The target is a blue copper protein-like sequence from the plant order Caryophyllales, possibly a single domain of a larger protein. The binder is a nanobody.

Target: MNKKLSTIAISYITILIYLGYAQVISSKVYTVGDNHGWGPGNDYSKWAKGKTFYKGDILVFHYAEGYSVDEVDAKRFKKCDSTYSLYSATDGNSSITLKKSGVHYFIGGLFNECSQGMNLTLTVN

Starting nanobody: QVQLVESGGGLVQPGGSLRLSCAASGFIFSIKTEYWVRQAPGKGPEWLSHMNVETGDTKYTDSVKGRFTISRDNAKNTLYLQMNSLKPDDTAVYYCVAIVLTGYYVRYWGQGTQVTVSS

Predicted structure:
Amino acid sequence: MNKKLSTIAISYITILIYLGYAQVISSKVYTVGDNHGWGPGNDYSKWAKGKTFYKGDILVFHYAEGYSVDEVDAKRFKKCDSTYSLYSATDGNSSITLKKSGVHYFIGGLFNECSQGMNLTLTVN
Amino acid sequence: QVQLVESGGGLVQPGGSLRLSCAASGFIFSIKTEYWVRQAPGKGPEWLSHMNVETGDTKYTDSVKGRFTISRDNAKNTLYLQMNSLKPDDTAVYYCVAIVLTGYYVRYWGQGTQVTVSS
Repeated sequence: MNKKLSTIAISYITILIYLGYAQVISSKVYTVGDNHGWGPGNDYSKWAKGKTFYKGDILVFHYAEGYSVDEVDAKRFKKCDSTYSLYSATDGNSSITLKKSGVHYFIGGLFNECSQGMNLTLTVN
Repeated sequence: QVQLVESGGGLVQPGGSLRLSCAASGFIFSIKTEYWVRQAPGKGPEWLSHMNVETGDTKYTDSVKGRFTISRDNAKNTLYLQMNSLKPDDTAVYYCVAIVLTGYYVRYWGQGTQVTVSS
């Protein structure tokens, strides 16, 4: 009886390890800010805390009309400067694939939303 | 490498109409999105309307829906804002903005055109 239960438990552990491995190699989709979405007055460093990002993962931004999402370099992030960006969208629903490892910077770049908390830094493994 | 020139502003009475134009020149084939922004005296800037240049899709802020119409003459590379039923609260400098993709996304702003709605 104990041998049969141990065999079943080992099989479940093997399946869980396999599912965990498969989950690590597949892309994850993250909705930035979850149900709160992308906008001023949120704390996106808190949203990112405890999450691990890998190349191929997708960020989805949902935001009201009159906002934007811009991906910028470190220098422009510090200045909240969207004059030149690696990516820019204003359509209210944007998906961005994380293609490179390292630190990525996102701002609300239409007006002063970045300085009002509409900014995100994350590291891609 | 893109220049935007607004025109068509002026003084108009409440209830009147104006049509603003924004003529684009330079690397115009790379323009992805164009939109109108206004800034009233003592207020922050306000996004009004945008157009996806490839699809023609348009969107408007609530305060101008039904009164303002964005349109584009692609042959002339000119964006328009038809403004009807104008109110004193519409008094502002109106700017045309283009988002251009030539390797990076770059925003270009026009110089602005003044609209004054007063009796």

The site spans the target's strand residues Asp70 and Tyr84 to Ala89, along with loop residues including Glu65, Thr90, Leu110 and Phe111. Numbering is sequential along each chain and follows no antibody scheme.

All structures and outcomes here are computed, with nothing measured in an assay. Each mutant is made from, and compared with, the baseline, meaning the best design so far. Swaps are always in the binder.

## Positions 33, 35 and 50

How do Thr33 to Gln and Tyr35 to Trp in CDR1, with His50 to Leu in CDR2, alter recognition of the target? Predicted recognition worsens. Neither the starting nanobody nor this mutant has a reliable placement, so contacts cannot explain the loss.

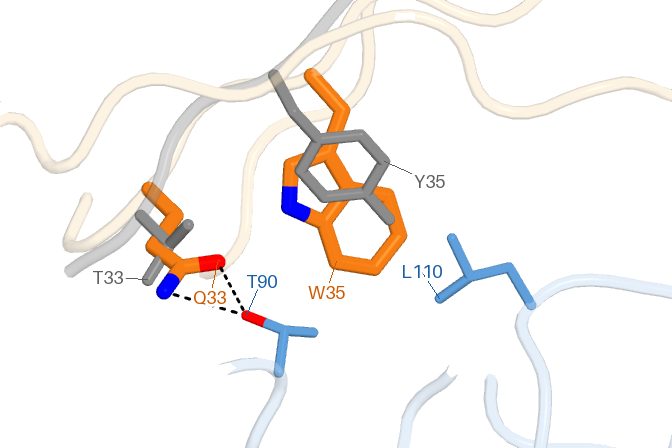
Tyr35 to Trp and Thr33 to Gln with target Thr90 and Leu110, showing old side chains in gray, new ones in orange and target residues in blue. Only one of the repeated predictions is pictured each time, with dashes for its possible hydrogen bonds; the text follows the consensus of the predictions, so the two can differ.

## Position 107

Does Arg107 to Met, in CDR3, make a better or a worse binder? A worse one, by prediction. The pose remains uncertain, though the swap removes a positive charge and hydrogen-bond donors, either of which may matter.

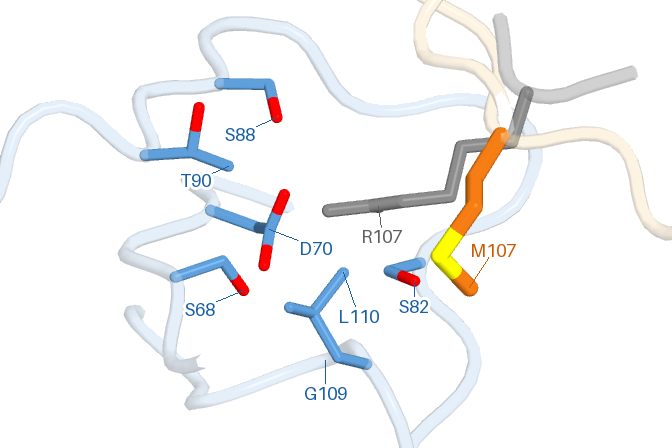
Arg107 to Met, with target residues including Asp70, Ser82, Ser88 and Leu110.

## Positions 59, 106 and 107

What follows from Lys59 to Tyr in CDR2, with Val106 to Tyr and Arg107 to Ile in CDR3? Modelled binding is impaired. Arg107 again gives way to a hydrophobic residue, but the swaps come together, and no trustworthy pose separates their effects.

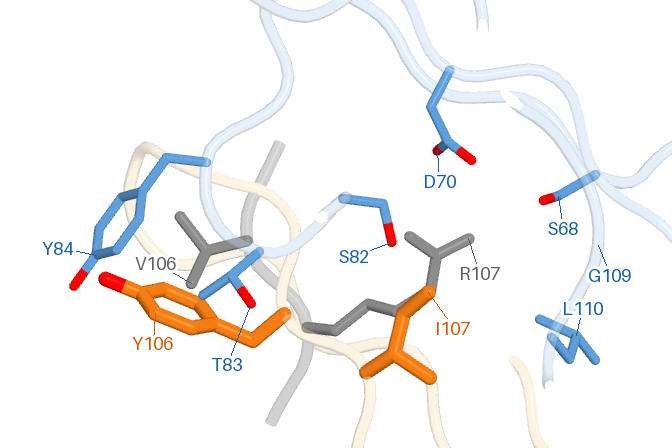
Arg107 to Ile and Val106 to Tyr, with target residues including Asp70, Thr83 and Tyr84.

## Position 99

Would Ile99 to Val, in CDR3, be preferred over the baseline? No, they are predicted to bind about equally. The slightly shorter valine only grazes target Ser88, and the swap is not kept.

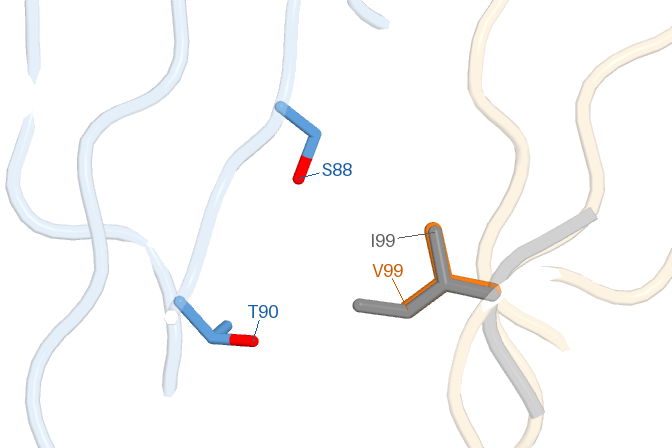
Ile99 to Val, with target Ser88 and Thr90.

## Positions 33, 35 and 105

How does recognition respond to Thr33 to Lys and Tyr35 to Arg, with Tyr105 to Lys in CDR3? It worsens in the prediction. Each swap adds positive charge, but with the placement unresolved, neither charge nor any one position can be blamed.

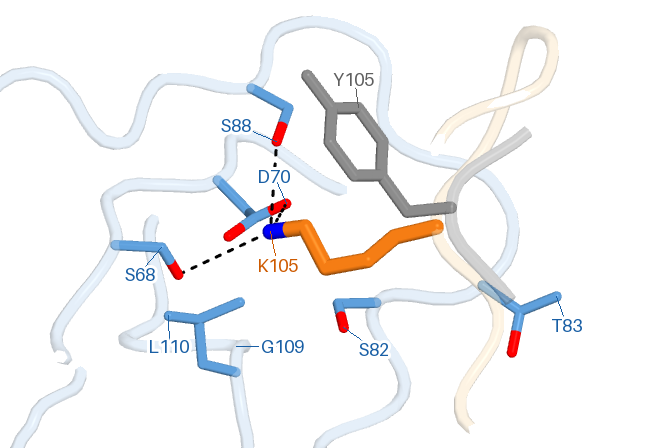
Tyr105 to Lys, with the old binder laid onto the new pose and target residues including Asp70, Ser88 and Leu110.

## Position 105

Is the nanobody better or worse with Tyr105 to Gly? It is expected to be worse. There are no dependable contacts to compare, but glycine removes the whole side chain and tends to loosen a loop.

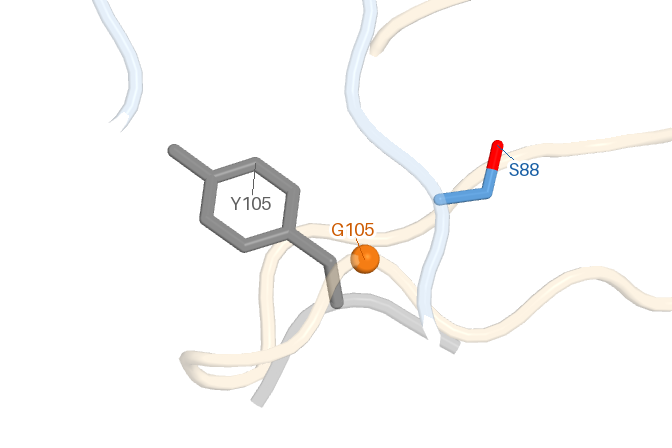
Tyr105 to Gly, with the old binder laid onto the new pose and target Ser88 drawn.

## Position 33

What is the outcome of Thr33 to Asp? Predicted binding improves, and this mutant becomes the baseline. The previous design had no settled pose, whereas Asp33 now lies in light contact with target Thr90. A short carboxylate plausibly suits the neighbouring hydroxyl, although so faint a contact does not fully explain the gain.

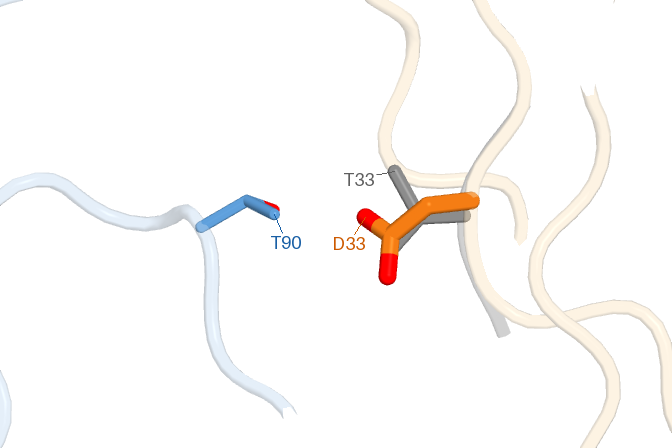
Thr33 to Asp, with target Thr90.

## Positions 28, 101 and 104

Would Ile28 to Thr in CDR1, with Leu101 to Ile and Tyr104 to Leu in CDR3, be preferred? Yes, the mutant is predicted to bind far better, and all three swaps carry forward.

Positions 28 and 101 have no consistent target contact before or after, while Leu104 rests against target Tyr84 and Leu86, as the tyrosine did. The contacts change elsewhere. Binder Lys32 gains a hydrogen bond to the backbone of target Ser88. Binder Asp33 now presses against target Thr90 and hydrogen-bonds to it, while binder Tyr35 loses its bond to that threonine. This suggests the nanobody seats differently, but no single swap can take the credit.

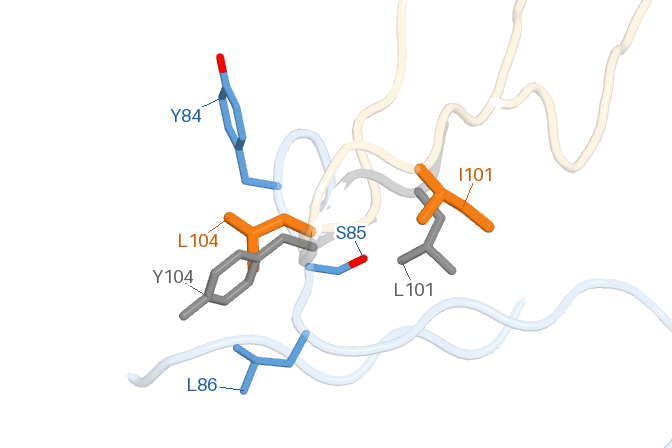
Tyr104 to Leu and Leu101 to Ile, with target Tyr84, Ser85 and Leu86.

## Positions 32, 33 and 105

How do Lys32 to Thr and Asp33 to Leu in CDR1, with Tyr105 to Phe, affect recognition? Computed recognition worsens sharply, and the pose becomes unreliable.

In the baseline, Lys32 and Asp33 hydrogen-bond to target Ser88 and Thr90. Tyr105 pairs backbone to backbone with target Ser85 and lies along Leu86, Tyr87 and Ser88. Threonine has less reach than lysine, leucine's side chain cannot hydrogen-bond, and phenylalanine lacks tyrosine's hydroxyl. Any of these could contribute.

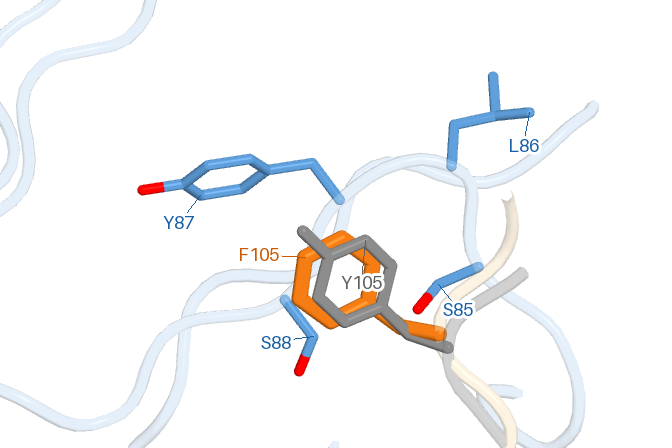
Tyr105 to Phe, with target Ser85, Leu86, Tyr87 and Ser88.

## Position 105

Does Tyr105 to Leu give a better or a worse binder? A far worse one, according to the prediction. Where tyrosine lay along the target strand, the mutant finds no convincing placement. Hydrophobicity alone seems insufficient, perhaps because branched leucine cannot reproduce a broad, flat ring.

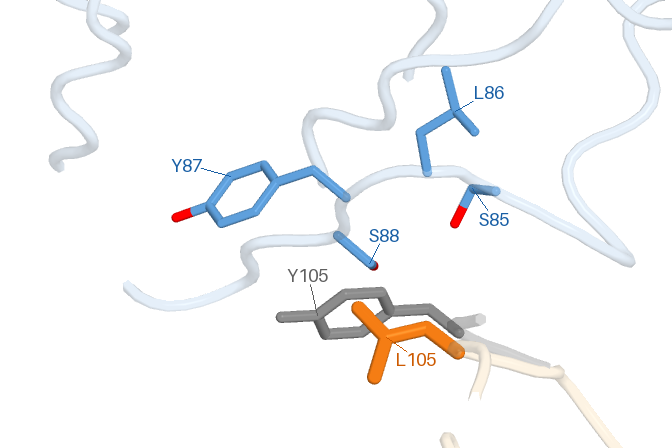
Tyr105 to Leu, with the mutant laid onto the earlier design's pose beside target Ser85 to Ser88.

## Position 35

What does Tyr35 to Gln do to binding? Modelled binding improves, making this the new baseline. Tyr35 sat against target Thr90 and Leu110, and glutamine only brushes them. Binder Asp33 also loses its packing against Thr90, and binder Arg107 its hydrogen bond to the backbone of target Gly109. Lost contacts do not explain a gain, though a slimmer, flexible side chain may fit more easily here.

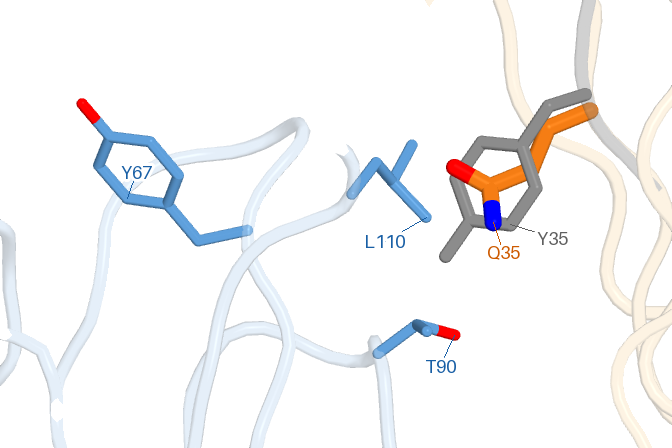
Tyr35 to Gln, with target Tyr67, Thr90 and Leu110.

## Position 32

Would Lys32 to Tyr be preferred over the baseline? No, the baseline is predicted to bind far better. Lys32 makes only glancing contact with target Ser88 and Ala89 in this baseline, yet with tyrosine the pose is no longer dependable. The ring may be too bulky, or the lysine's charge and flexibility may matter more than its contacts suggest.

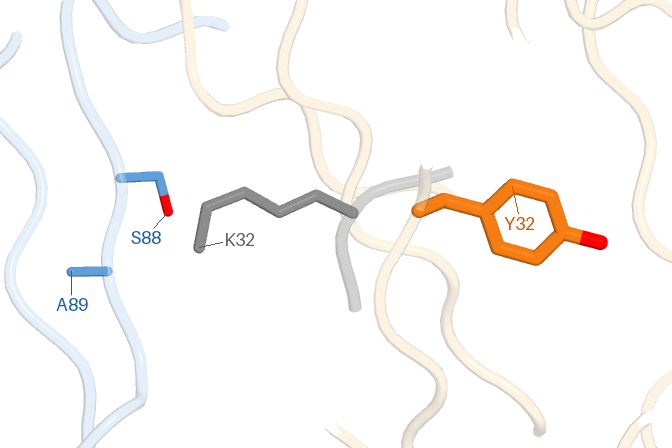
Lys32 to Tyr, with the mutant laid onto the earlier design's pose beside target Ser88 and Ala89.

## Position 105

How does Tyr105 to Gln change recognition? Predicted recognition falls steeply. Tyrosine lies against the whole target stretch from Ser85 to Ser88. Glutamine still hydrogen-bonds to Ser85 through its backbone, but packs only against Tyr87. New packing of binder Gln35 against target Thr90, and binder Ile99 against target Ala89, does not compensate. Coverage of the strand appears to matter.

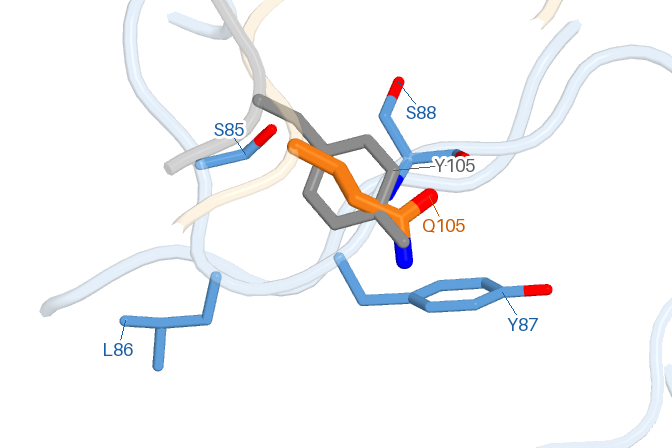
Tyr105 to Gln, with target Ser85, Leu86, Tyr87 and Ser88.

## Position 105

Is Tyr105 to Arg a change for better or worse? The mutant is expected to bind far worse. Tyrosine's backbone pairing and packing give way to an uncertain pose. Arginine is large and has a flat tip, but its flexibility and charge apparently make it a poor substitute.

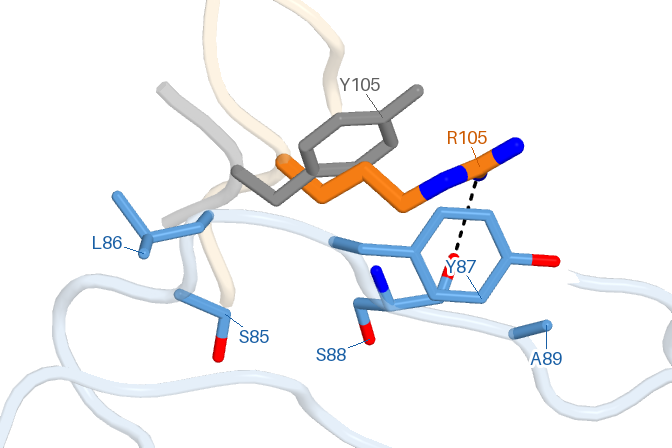
Tyr105 to Arg, with target Ser85 to Ala89.

## Position 105

What comes of Tyr105 to Asp? Computed binding is impaired, though less severely than with glutamine or arginine. Aspartate keeps the backbone pairing with target Ser85 and the packing against Tyr87 and Ser88, and adds a hydrogen bond to the Ser88 backbone. That bond may partly offset its lost packing against Ser85 and Leu86.

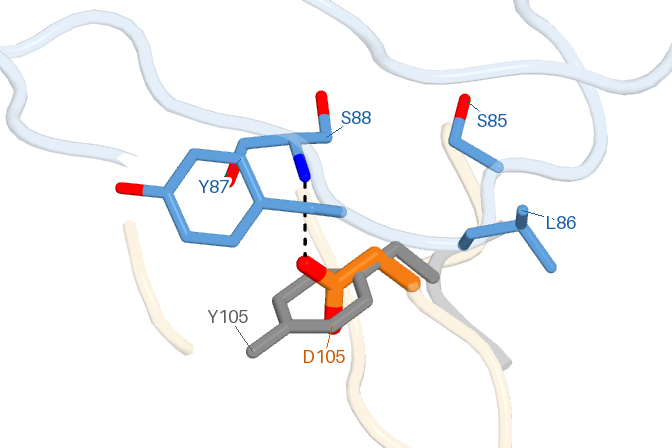
Tyr105 to Asp, with target Ser85, Leu86, Tyr87 and Ser88.

## Position 99

Would Ile99 to Thr be preferred over the baseline? Yes, it is predicted to bind better and is kept. Isoleucine rested against target Ser88, threonine scarcely meets it, and binder Leu104 loses its packing against target Tyr84. These contacts do not account for the gain. Since similarly sized valine made no clear difference in an earlier design, polarity may matter more than size.

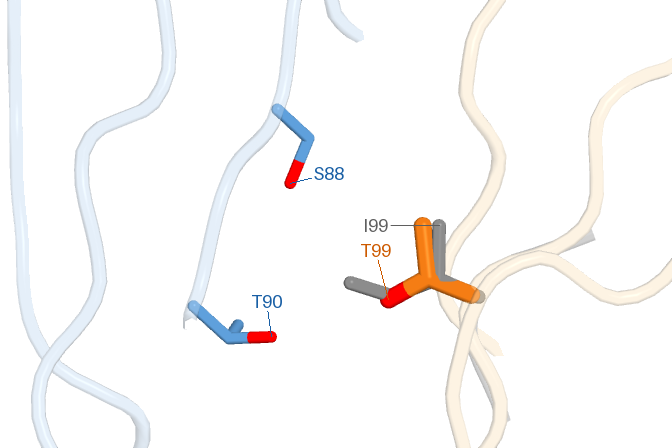
Ile99 to Thr, with target Ser88 and Thr90.

## What this target wants

That last mutant is the best design overall, with a confident modelled interface and far better predicted binding than the start. It carries Thr28, Asp33, Gln35, Thr99, Ile101 and Leu104.

Final nanobody: QVQLVESGGGLVQPGGSLRLSCAASGFTFSIKDEQWVRQAPGKGPEWLSHMNVETGDTKYTDSVKGRFTISRDNAKNTLYLQMNSLKPDDTAVYYCVATVITGLYVRYWGQGTQVTVSS

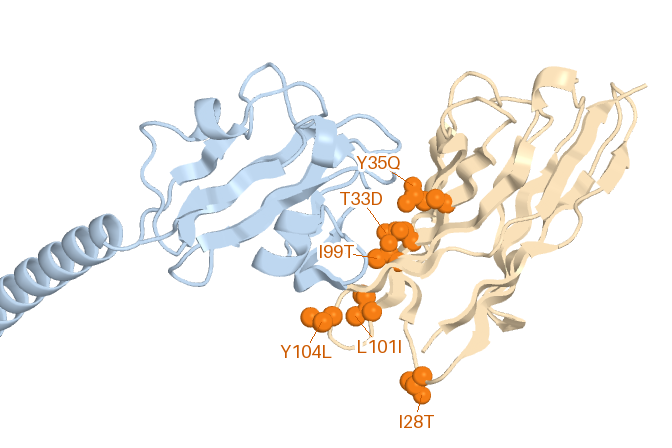
The whole final complex, with the target in pale blue, the binder in pale orange and side chains that differ from the start as orange spheres.

The predictions favor a CDR3 that runs along the target strand. Binder Tyr105 pairs with the backbone of target Ser85 and covers Leu86 to Ser88, and no replacement tried matches it. Beside it, binder Leu104 and Val106 offer hydrophobic surface to target Leu86 and Tyr84, respectively. Binder Arg107 forms a salt bridge with target Asp70, hydrogen-bonds to Ser82 and Ser88, pairs with the Thr83 backbone and leans on Leu110, which may explain why methionine fares worse.

Around target Ser88 and Thr90, they favor polar side chains. Binder Lys32 hydrogen-bonds to the Ser88 backbone, binder Asp33 and His50 do so to Thr90, and Gln35 and Thr99 outperform their bulkier predecessors.

The binder's framework contributes too, though it is never varied: Val37, Pro45 and Trp109 gather around target Phe111, and Trp47 lies against target Glu65 and Gly66. Binder Lys59, in CDR2, also meets Glu65.

The predictions argue against replacing Tyr105, making position 107 hydrophobic or putting tyrosine at 32. They also caution against simply chasing contacts, since the favored swaps at 35 and 99 both touch the target less.